Design review of an antibody Fv against a DUF2470 domain-containing protein

The target is a DUF2470 domain-containing protein from Actinomycetes.

Target sequence: MNDDHADDALLICRVLGGQPDAQRAVTHGLDSEAMHFTAWTGATSVEVSVPFDEPVHERPQLRLAVVRLHDRACDAAGLPRRAH

Starting Fv, numbered sequentially along each chain: VH: QVQLVQSGAEVKKPGASVKVSCKASGYSFLIYTIHWVRQAPGQGLEWMGTIFPYQGKTNYAQKFQGRVSMTRDTSTSTVYMELSSLRYEDTAVYYCAREQEEKDSSTGEYVVAGLGYWGQGTLVTVSS VL: QSVLTQPASVSGSPGQSITISCTGTSSDVDLLASASWYQQHPGKAPKLMIYEVSQRPSGVSSRFSGSKSGNTASLTISGLQAEDEADYYCFSLASTGIFVFGGGTKLTVL

The two are predicted to dock like this:
């Protein structure tokens, strides 16, 4: 359902990324420390970085860190977590 | 189904305050911005402000700064708009509206699609 | 006075196409970048017709289309019908977190 998509980059940017006014967002990267997004208000954009709880050094750990970040956004917003 | 149900009509004297409620149902209340919009008799739509219910962040039109307060109660999924120091020109129908998201067919990402869900409106009459 | 200017009224005959304009001032970078359009029949809440300048929500007739050129957004209604008689408003982000409606246009179908 459109109204309950918890993995939305927009949700993460609004809830965890300090961008409550954003109208659109895309994920454009991640590294050992954070996920990186571009968020828009109209035609104006801002780069947003949302750090993982812990730095990540290996690819399997990176995937888990992404899942945990999405879970954190869901918890903060009062949404059910996604199945892993 | 997304529903926004507003409190009933109000009659107020000049100088009083009014607080209009908007009870939301059928969706995840915290994650969608609510707008307040009013319409005086025979006039156009006037944007008043927004509230993002997650932490209660508000933005107000400059015209209403200092007279408007938008709040929410997360336990009842309700937003409120309070307008103080009422004048005759504040006579209007007051609407709450929720942003709608749509999937962009070209990118597959969700985007805010304007104000897709509206309350029924609350008539506030300011008279002596 | 709105920063978005619409004509006060427009009219057309059944079957014709009409266009309603919404012109902004030149100074705001976000103005009309994500314009939306609303139809309002008397006594009713507004209905979203167009978003993101030119996109239609599900359930809105393809007779409604939107466009933008410079500082002017346009709503075009083709194959005009009696039920299209209503007030029409453009709506835009004016600055971060701040929005504005145009003054509205009354469409009459003759």
């Amino acid at each position: 359902m459109n109204d309950d998509h918890a993995d939305d980059a927009l949700l993460i940017c609004r809830v965890l990324g300090g961008q409550p006014d954003a109208q659109r967002a895309v994920t454009h990267g991640l590294d050992s420390e954070a996920m990186h997004f571009t968020a828009w208000t109209g035609a104006t954009s801002v780069e947003v970085s949302v750090p993982f709880d812990e730095p990540v050094h290996e690819r399997p750990q990176l995937r888990l860190a992404v899942v945990r970040l999405h879970d954190r956004a869901c918890d903060a917003a009062g949404l059910p977590r996604r199945a892993h | 189904q997304v529903q926004l149900v507003q409190s009933g009509a109000e009659v107020k004297k000049p100088g009083a305050s009014v607080k209009v409620s908007c009870k939301a149902s059928g969706y995840s209340f915290l994650i969608y911005t609510i707008h307040w919009v009013r319409q005086a008799p025979g006039q156009g739509l006037e944007w008043m402000g927004t509230i993002f219910p997650y932490q209660g962040k508000t933005n107000y039109a400059q015209k209403f700064q200092g007279r408007v307060s938008m709040t929410r109660d997360t336990s009842t999924s309700t937003v409120y708009m309070e307008l103080s120091s009422l004048r005759y020109e504040d006579t209007a129908v007051y609407y709450c509206a929720r942003e709608q998201e749509e999937k962009d067919s070209s990118t597959g990402e969700y985007v805010v699609a304007g104000l897709g869900y509206w309350g029924q409106g609350t008539l506030v009459t300011v008279s002596s | 006075q709105s920063v978005l200017t619409q004509p006060a009224s427009v009219s057309g005959s059944p079957g014709q196409s009409i266009t309603i304009s919404c012109t902004g001032t030149s100074s705001d970078v976000d103005l009309l970048a994500s314009a939306s359009w609303y139809q309002q029949h008397p006594g009713k809440a507004p209905k979203l017709m167009i978003y993101e300048v030119s996109q239609r929500p599900s359930g809105v007739s393809s007779r409604f289309s939107g466009s933008k050129s410079g500082n002017t957004a346009s709503l075009t209604i083709s194959g005009l019908q009696a039920e299209d008689e209503a007030d029409y408003y453009c709506f835009s982000l004016a600055s971060t977190g701040i929005f504005v409606f145009g003054g509205g246009t009354k469409l009459t179908v003759l």

Every structure and binding effect described here is a computational prediction, not a measurement.

1. VH S28N/F52M edits a serine that grazes target D4 and L79 and a phenylalanine resting on target R14 and P20. The variant scores below the parent sequence and is dropped. VH N28 settles against target L79, but VH M52 keeps only target R14, and VH R98 loses its salt bridge to target D3. Methionine may span the two target residues less well than a flat ring.

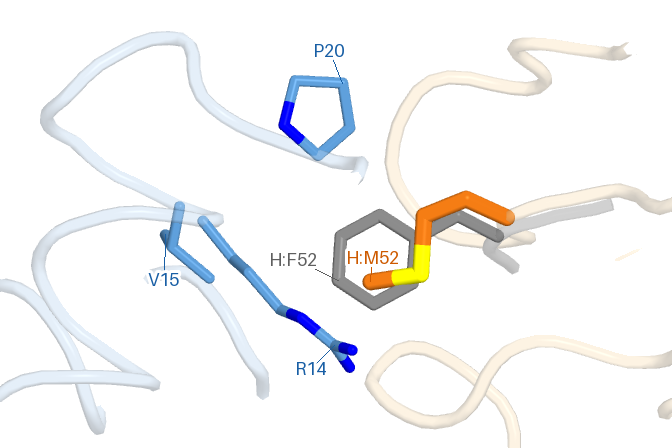
VH F52M with target R14, V15 and P20, showing the old side chain in gray, the new in orange and the target in blue. Here and below, any dashes link polar atoms that lie close in one sampled model; the description keeps to bonds found in a majority of the models.

2. VH S105P with VL D30E changes a serine with no steady target contact and an aspartate hydrogen-bonded to target T44. The variant scores above the parent sequence and replaces it. The longer VL E30 reaches target G42 and A43, bonding to the latter's backbone, though the bridge from VH R98 to target D3 goes. VH P105 still makes no steady contact but may stiffen CDR-H3, so either edit could be responsible.

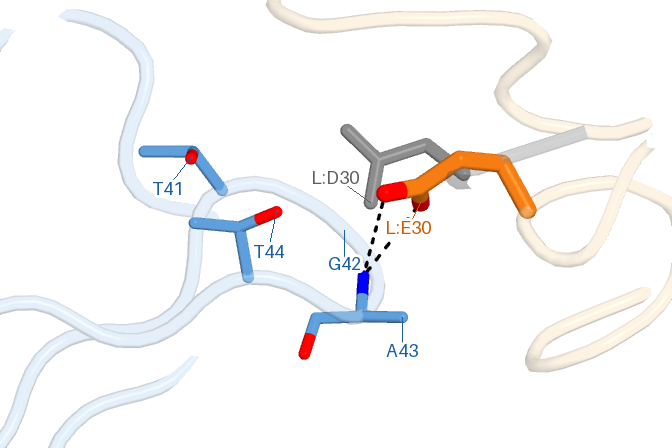
VL D30E with target T41, G42, A43 and T44.

3. VH Y54I/N59Y replaces a tyrosine lying against target V15, A76 and A77 and an asparagine hydrogen-bonded to target D21. The variant scores far below the parent sequence. It cannot be placed reliably on the target, so new contacts are unknown. Losing either the ring's broad surface or the compact hydrogen-bond donor could explain this.

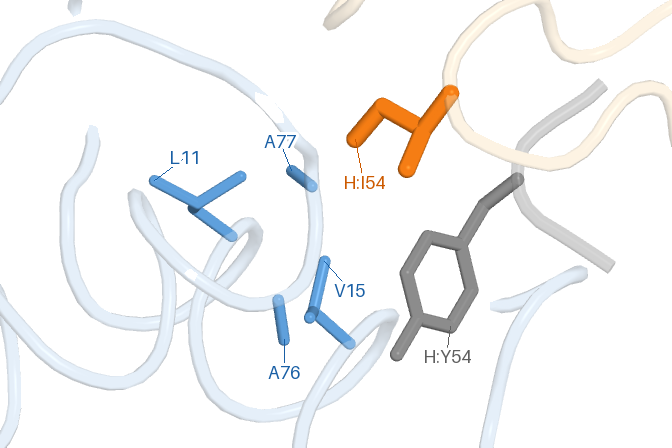
VH Y54I with target L11, V15, A76 and A77.

4. VL E30I/T96S alters the glutamate at target G42 and A43 and a threonine that contacts target D21 and hydrogen-bonds to target T41. The pair is predicted to destabilize the complex. VL I30 touches only target A43, without the hydrogen bond, and VL S96 has no lasting contact. Threonine's methyl group may both fill space and orient its hydroxyl.

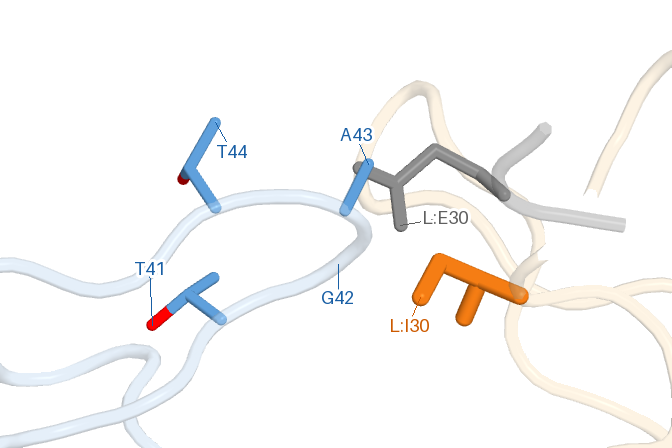
VL E30I with target T41 through T44.

5. VH S28H with VL L93Q edits residues touching target L79 and G42, respectively. The variant scores about level with the parent sequence, which stays. VH H28 keeps target L79, and VL Q93 shifts to target T41. VH I31 loses target A77, and VL E30 loses its target G42 contact and its hydrogen bond, suggesting that these are minor or compensated.

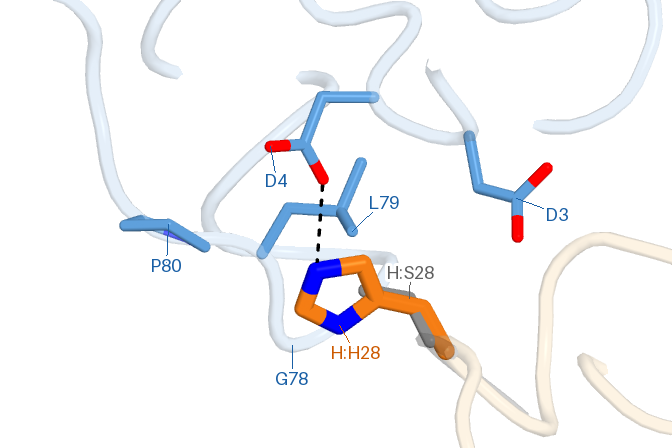
VH S28H with target D3, D4 and L79.

6. VH L30F/F52W enlarges the leucine on target A77 and the ring on target R14 and P20. The edits are predicted to destabilize the complex severely. No dependable binding arrangement emerges. Crowding at either site is plausible, but there are no contacts to confirm it.

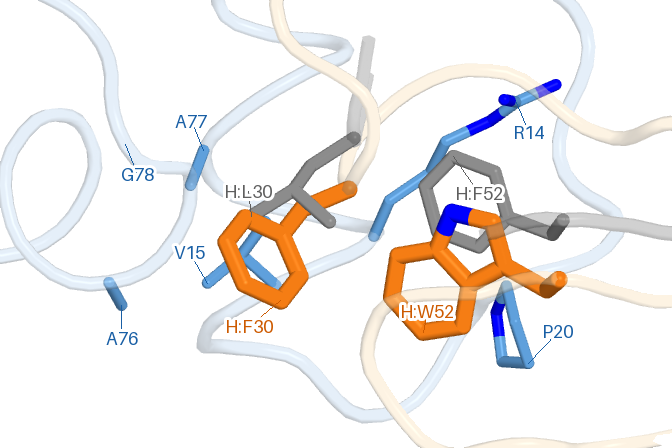
VH L30F/F52W with target R14, P20 and A77.

7. VH N59K with VL T96L replaces the hydrogen-bond partners of target D21 and T41, respectively. This variant falls far below the parent sequence, and its position on the target is unresolved. Although lysine complements aspartate in charge, this area probably favors short polar groups with the right geometry.

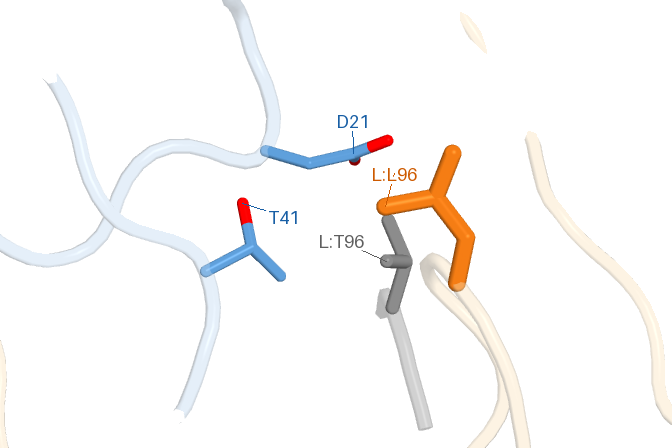
VL T96L with target D21 and T41.

8. VH F52T/E101H changes the ring on target R14 and P20 and a glutamate close to the like-charged target D8. The variant scores below the parent sequence. VH T52 only brushes target P20, VH H101 skims target L10 and R14, and VH I31 loses target L11 and A77. Lost packing probably outweighs any relief of repulsion.

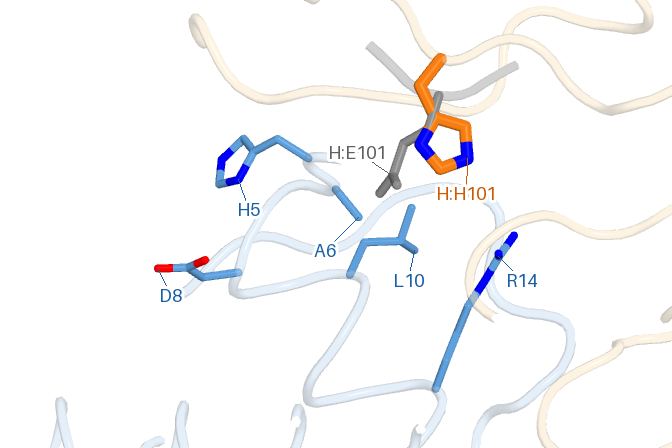
VH E101H with target D8, L10 and R14.

9. VH V111F with VL L93P edits a valine against target R24 and a leucine against target G42. The pair is predicted to stabilize the complex and joins the parent sequence. Both positions keep their partners, VL E52 gains a salt bridge to target R24, and the VH I31 backbone bonds to target R14. Meanwhile, VL E30 loses its hold on target G42 and A43, and VH E101 nears the acidic target D3. The new ring may steady the arginine for its salt bridge, though the proline could also contribute.

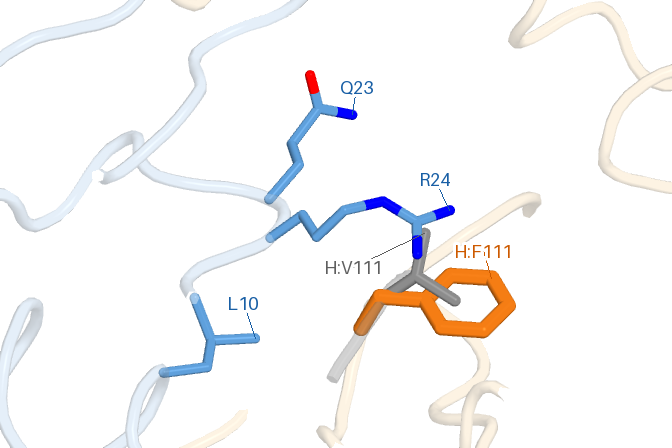
VH V111F with target L10, Q23 and R24.

10. VH E101I/K103S replaces a glutamate touching target H5, near target D3 and D8, and a lysine with no steady contact. Predicted stability is essentially unchanged, and neither edit is kept. VH I101 meets target L10, VH E109 bridges to target R24, and VH Y110 reaches target D7 and A9. Lost hydrogen bonds from VH I31 to target R14 and from VH Y110 to target D4 may offset these gains.

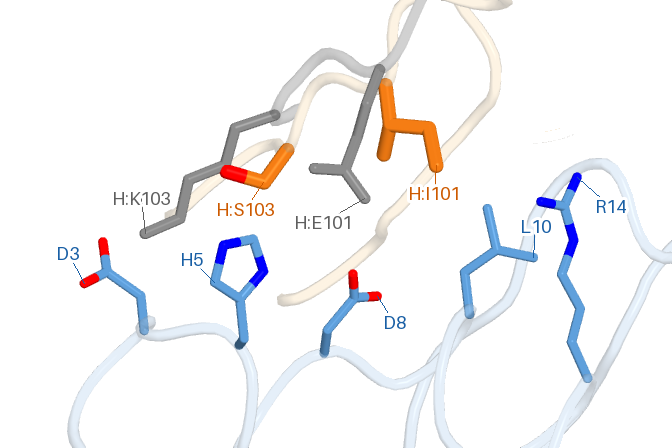
VH E101I/K103S with target D3, H5, D8 and L10.

11. VL E30D/P93R edits a glutamate now only grazing target A43 and the proline on target G42. The variant scores below the parent sequence. VL D30 contacts target A43 and VL R93 bonds to the target T41 backbone, but VL F99 leaves target Q23. The long arginine, or the loss of proline's rigidity, may disturb CDR-L3.

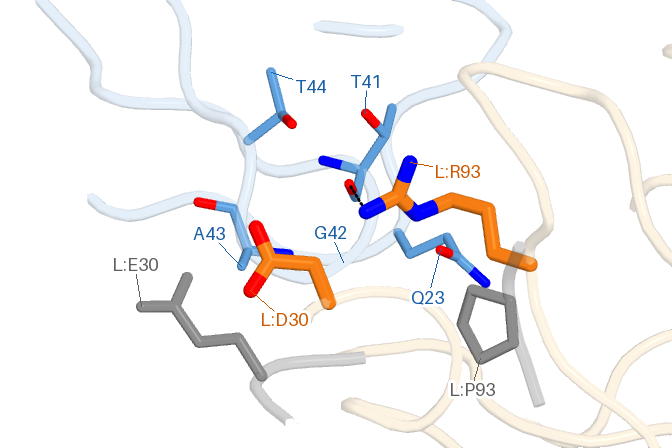
VL E30D/P93R with target Q23, T41, G42 and A43.

12. VH S28D/V112E replaces the serine on target L79 and a valine that lies against target Q23 and pairs with it backbone to backbone. The predicted destabilization is large, and the model finds no trustworthy placement. Both edits put charge at packing positions, where shedding water is probably costly.

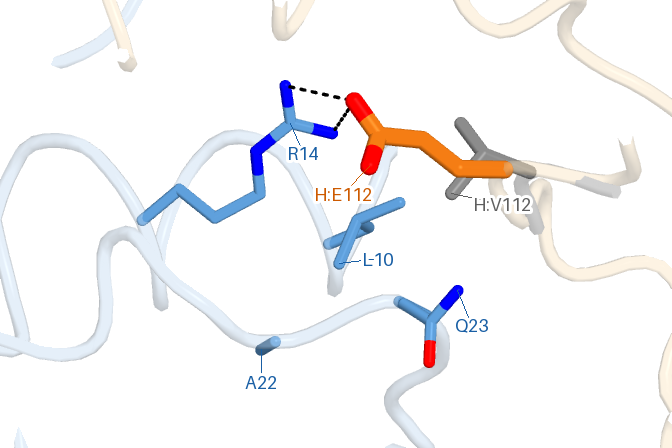
VH V112E with target L10, R14, A22 and Q23.

13. VH Q55I/V112L changes a glutamine on target P20 and the same valine at target Q23. The variant scores far below the parent sequence. Yet VH I55 keeps target P20, while VH L112 retains the backbone bond and trades side-chain contact with target Q23 for target L10. Elsewhere, hydrogen bonds rearrange around target D4 and H5. Valine's branched shape may better suit backbone pairing, but the contacts do not explain so large a drop.

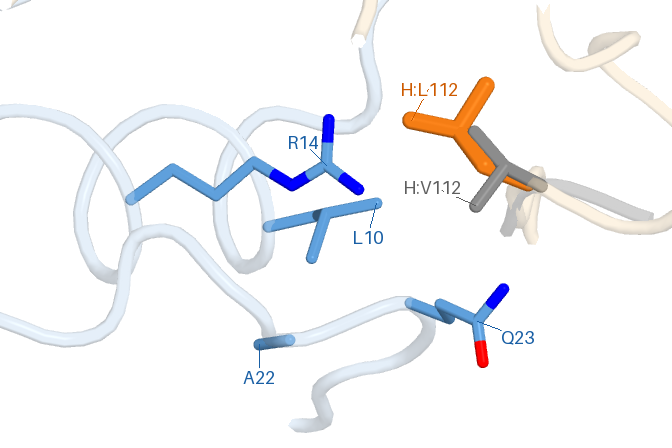
VH V112L with target L10, R14, A22 and Q23.

14. VH L30Y with VL T96V edits the leucine on target A77 and the threonine at target D21 and T41. The pair is predicted to destabilize the complex. VH Y30 covers target A77 and G78. VL V96 touches target T41 and T44, but gives up the hydrogen bond and target D21. Since valine nearly matches threonine in shape, the missing hydroxyl is a likely cost, though the tyrosine may share the blame.

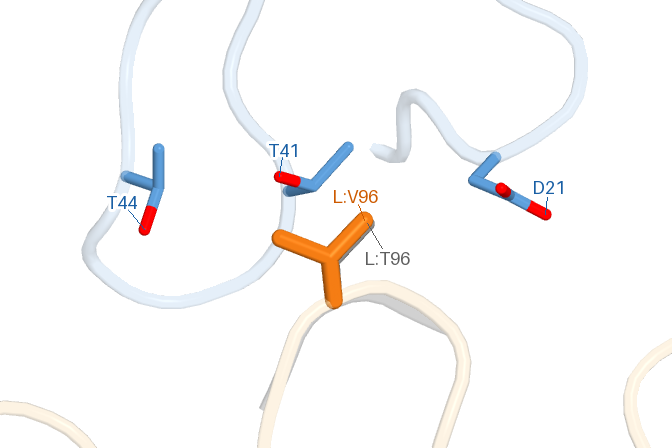
VL T96V with target D21, T41 and T44.

15. VH F52L/F111W alters one ring on target R14 and P20 and another on target R24. The result scores far below the parent sequence. VH L52 loses target R14, and although VH W111 stays on target R24, that arginine's salt bridge to VL E52 disappears. Poorer engagement of both target arginines is a likely cause.

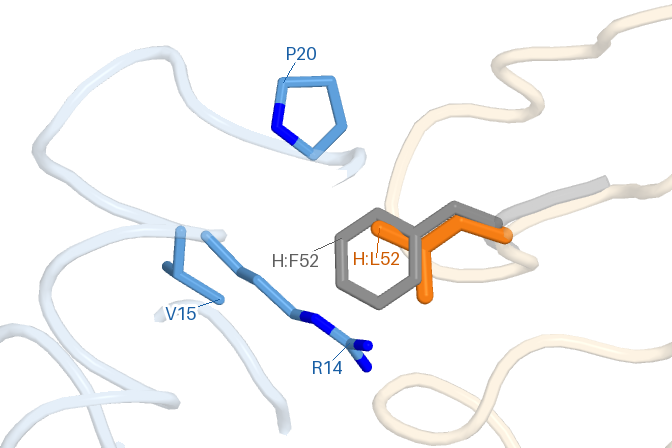
VH F52L with target R14, V15 and P20.

16. VH Y54F/E101L edits the tyrosine on target V15, A76 and A77 and the glutamate by target D3, H5 and D8. The variant scores above the parent sequence and takes its place. VH F54 keeps the same partners, and VH L101 meets target L10 with the charge repulsion gone, although VH I31 and Y110 lose hydrogen bonds. Both edits plausibly suit nonpolar surfaces. Isoleucine reaches the same leucine in variant 10 without net gain, so removing the charge may not be the whole explanation.

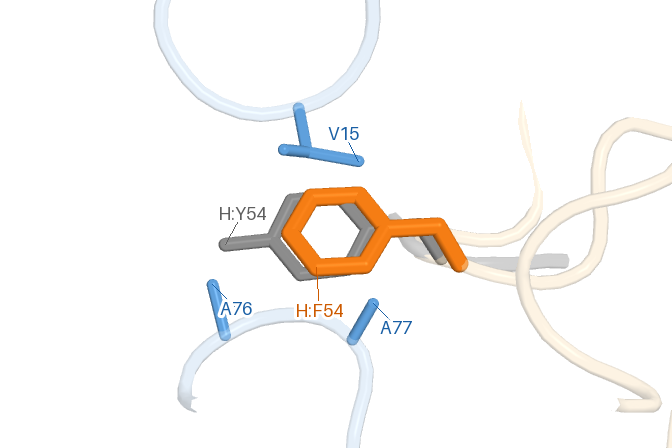
VH Y54F with target V15, A76 and A77.

17. VH I31N/F54M replaces an isoleucine against target L11, A77 and L79 and the ring on target V15, A76 and A77. The edits are predicted to destabilize the complex greatly. VH N31 bonds to the target A77 backbone but loses target L11, VH M54 loses target V15, and VH L30 leaves target A77. New hydrogen bonds, here and nearby, apparently cannot replace this hydrophobic cluster.

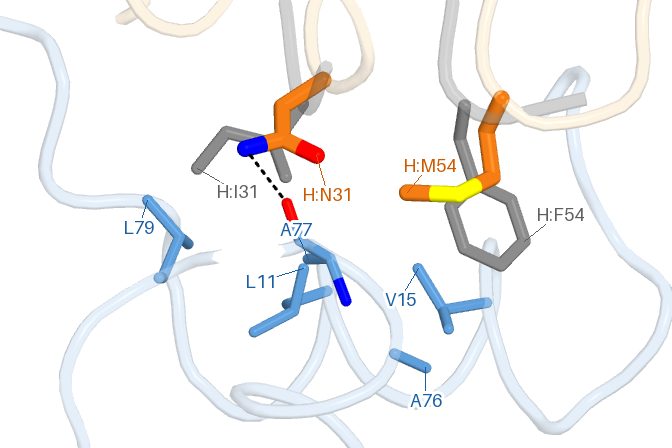
VH I31N/F54M with target L11, V15, A76, A77 and L79.

18. VH T33R/L101P changes a threonine that skims target R14 and the leucine on target L10. The variant scores below the parent sequence. VH R33 bonds to the target D21 backbone but brings positive charge beside target R14, while VH P101 leaves target L10 and only grazes target D3. Repulsion and lost packing may both contribute.

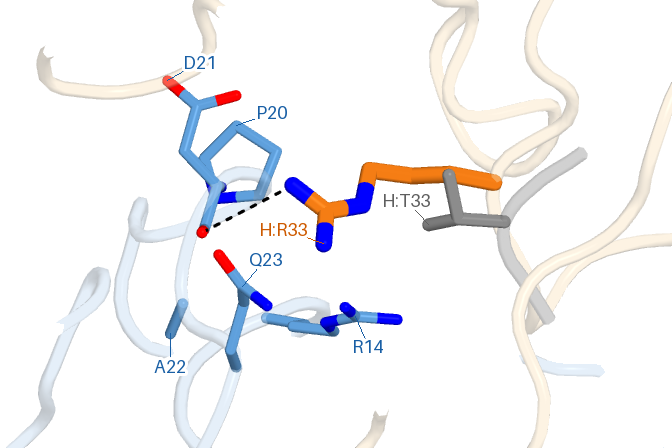
VH T33R with target R14, P20 and D21.

The best design is variant 16, which scores far above the starting Fv and has a confidently modelled interface. It carries VH Y54F/E101L/S105P/V111F and VL D30E/L93P. These edits arrive in pairs, so none can be credited alone.

Final sequence: VH: QVQLVQSGAEVKKPGASVKVSCKASGYSFLIYTIHWVRQAPGQGLEWMGTIFPFQGKTNYAQKFQGRVSMTRDTSTSTVYMELSSLRYEDTAVYYCAREQLEKDPSTGEYFVAGLGYWGQGTLVTVSS VL: QSVLTQPASVSGSPGQSITISCTGTSSDVELLASASWYQQHPGKAPKLMIYEVSQRPSGVSSRFSGSKSGNTASLTISGLQAEDEADYYCFSPASTGIFVFGGGTKLTVL

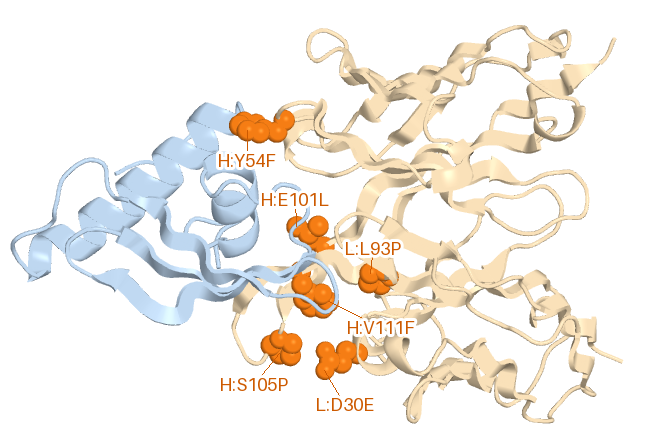
The final complex, with the target pale blue, the binder pale orange and side chains that differ from the start as orange spheres.

The predictions favor hydrophobic cover for target L10, L11, V15, A76, A77 and L79, supplied by VH L30, I31, F54 and L101. They also favor a phenylalanine and an acid at each of two target arginines: VH F52 and E99 at target R14, and VH F111 and VL E52 at target R24, where VH D104 adds a salt bridge.

Around target D21 and T41, the preferred partners are polar: VH K57 for a salt bridge, and the short VH N59 and VL T96 for hydrogen bonds. Valine is favored at VH 112, whose backbone pairs with target Q23.

Subject to the same caution about paired edits, the predictions argue against replacing VH F52, N59 or V112 or VL T96, enlarging VH L30, making VH I31 polar, or removing the ring at VH 54. They also disfavor adding charge at packing positions or beside a like charge on the target.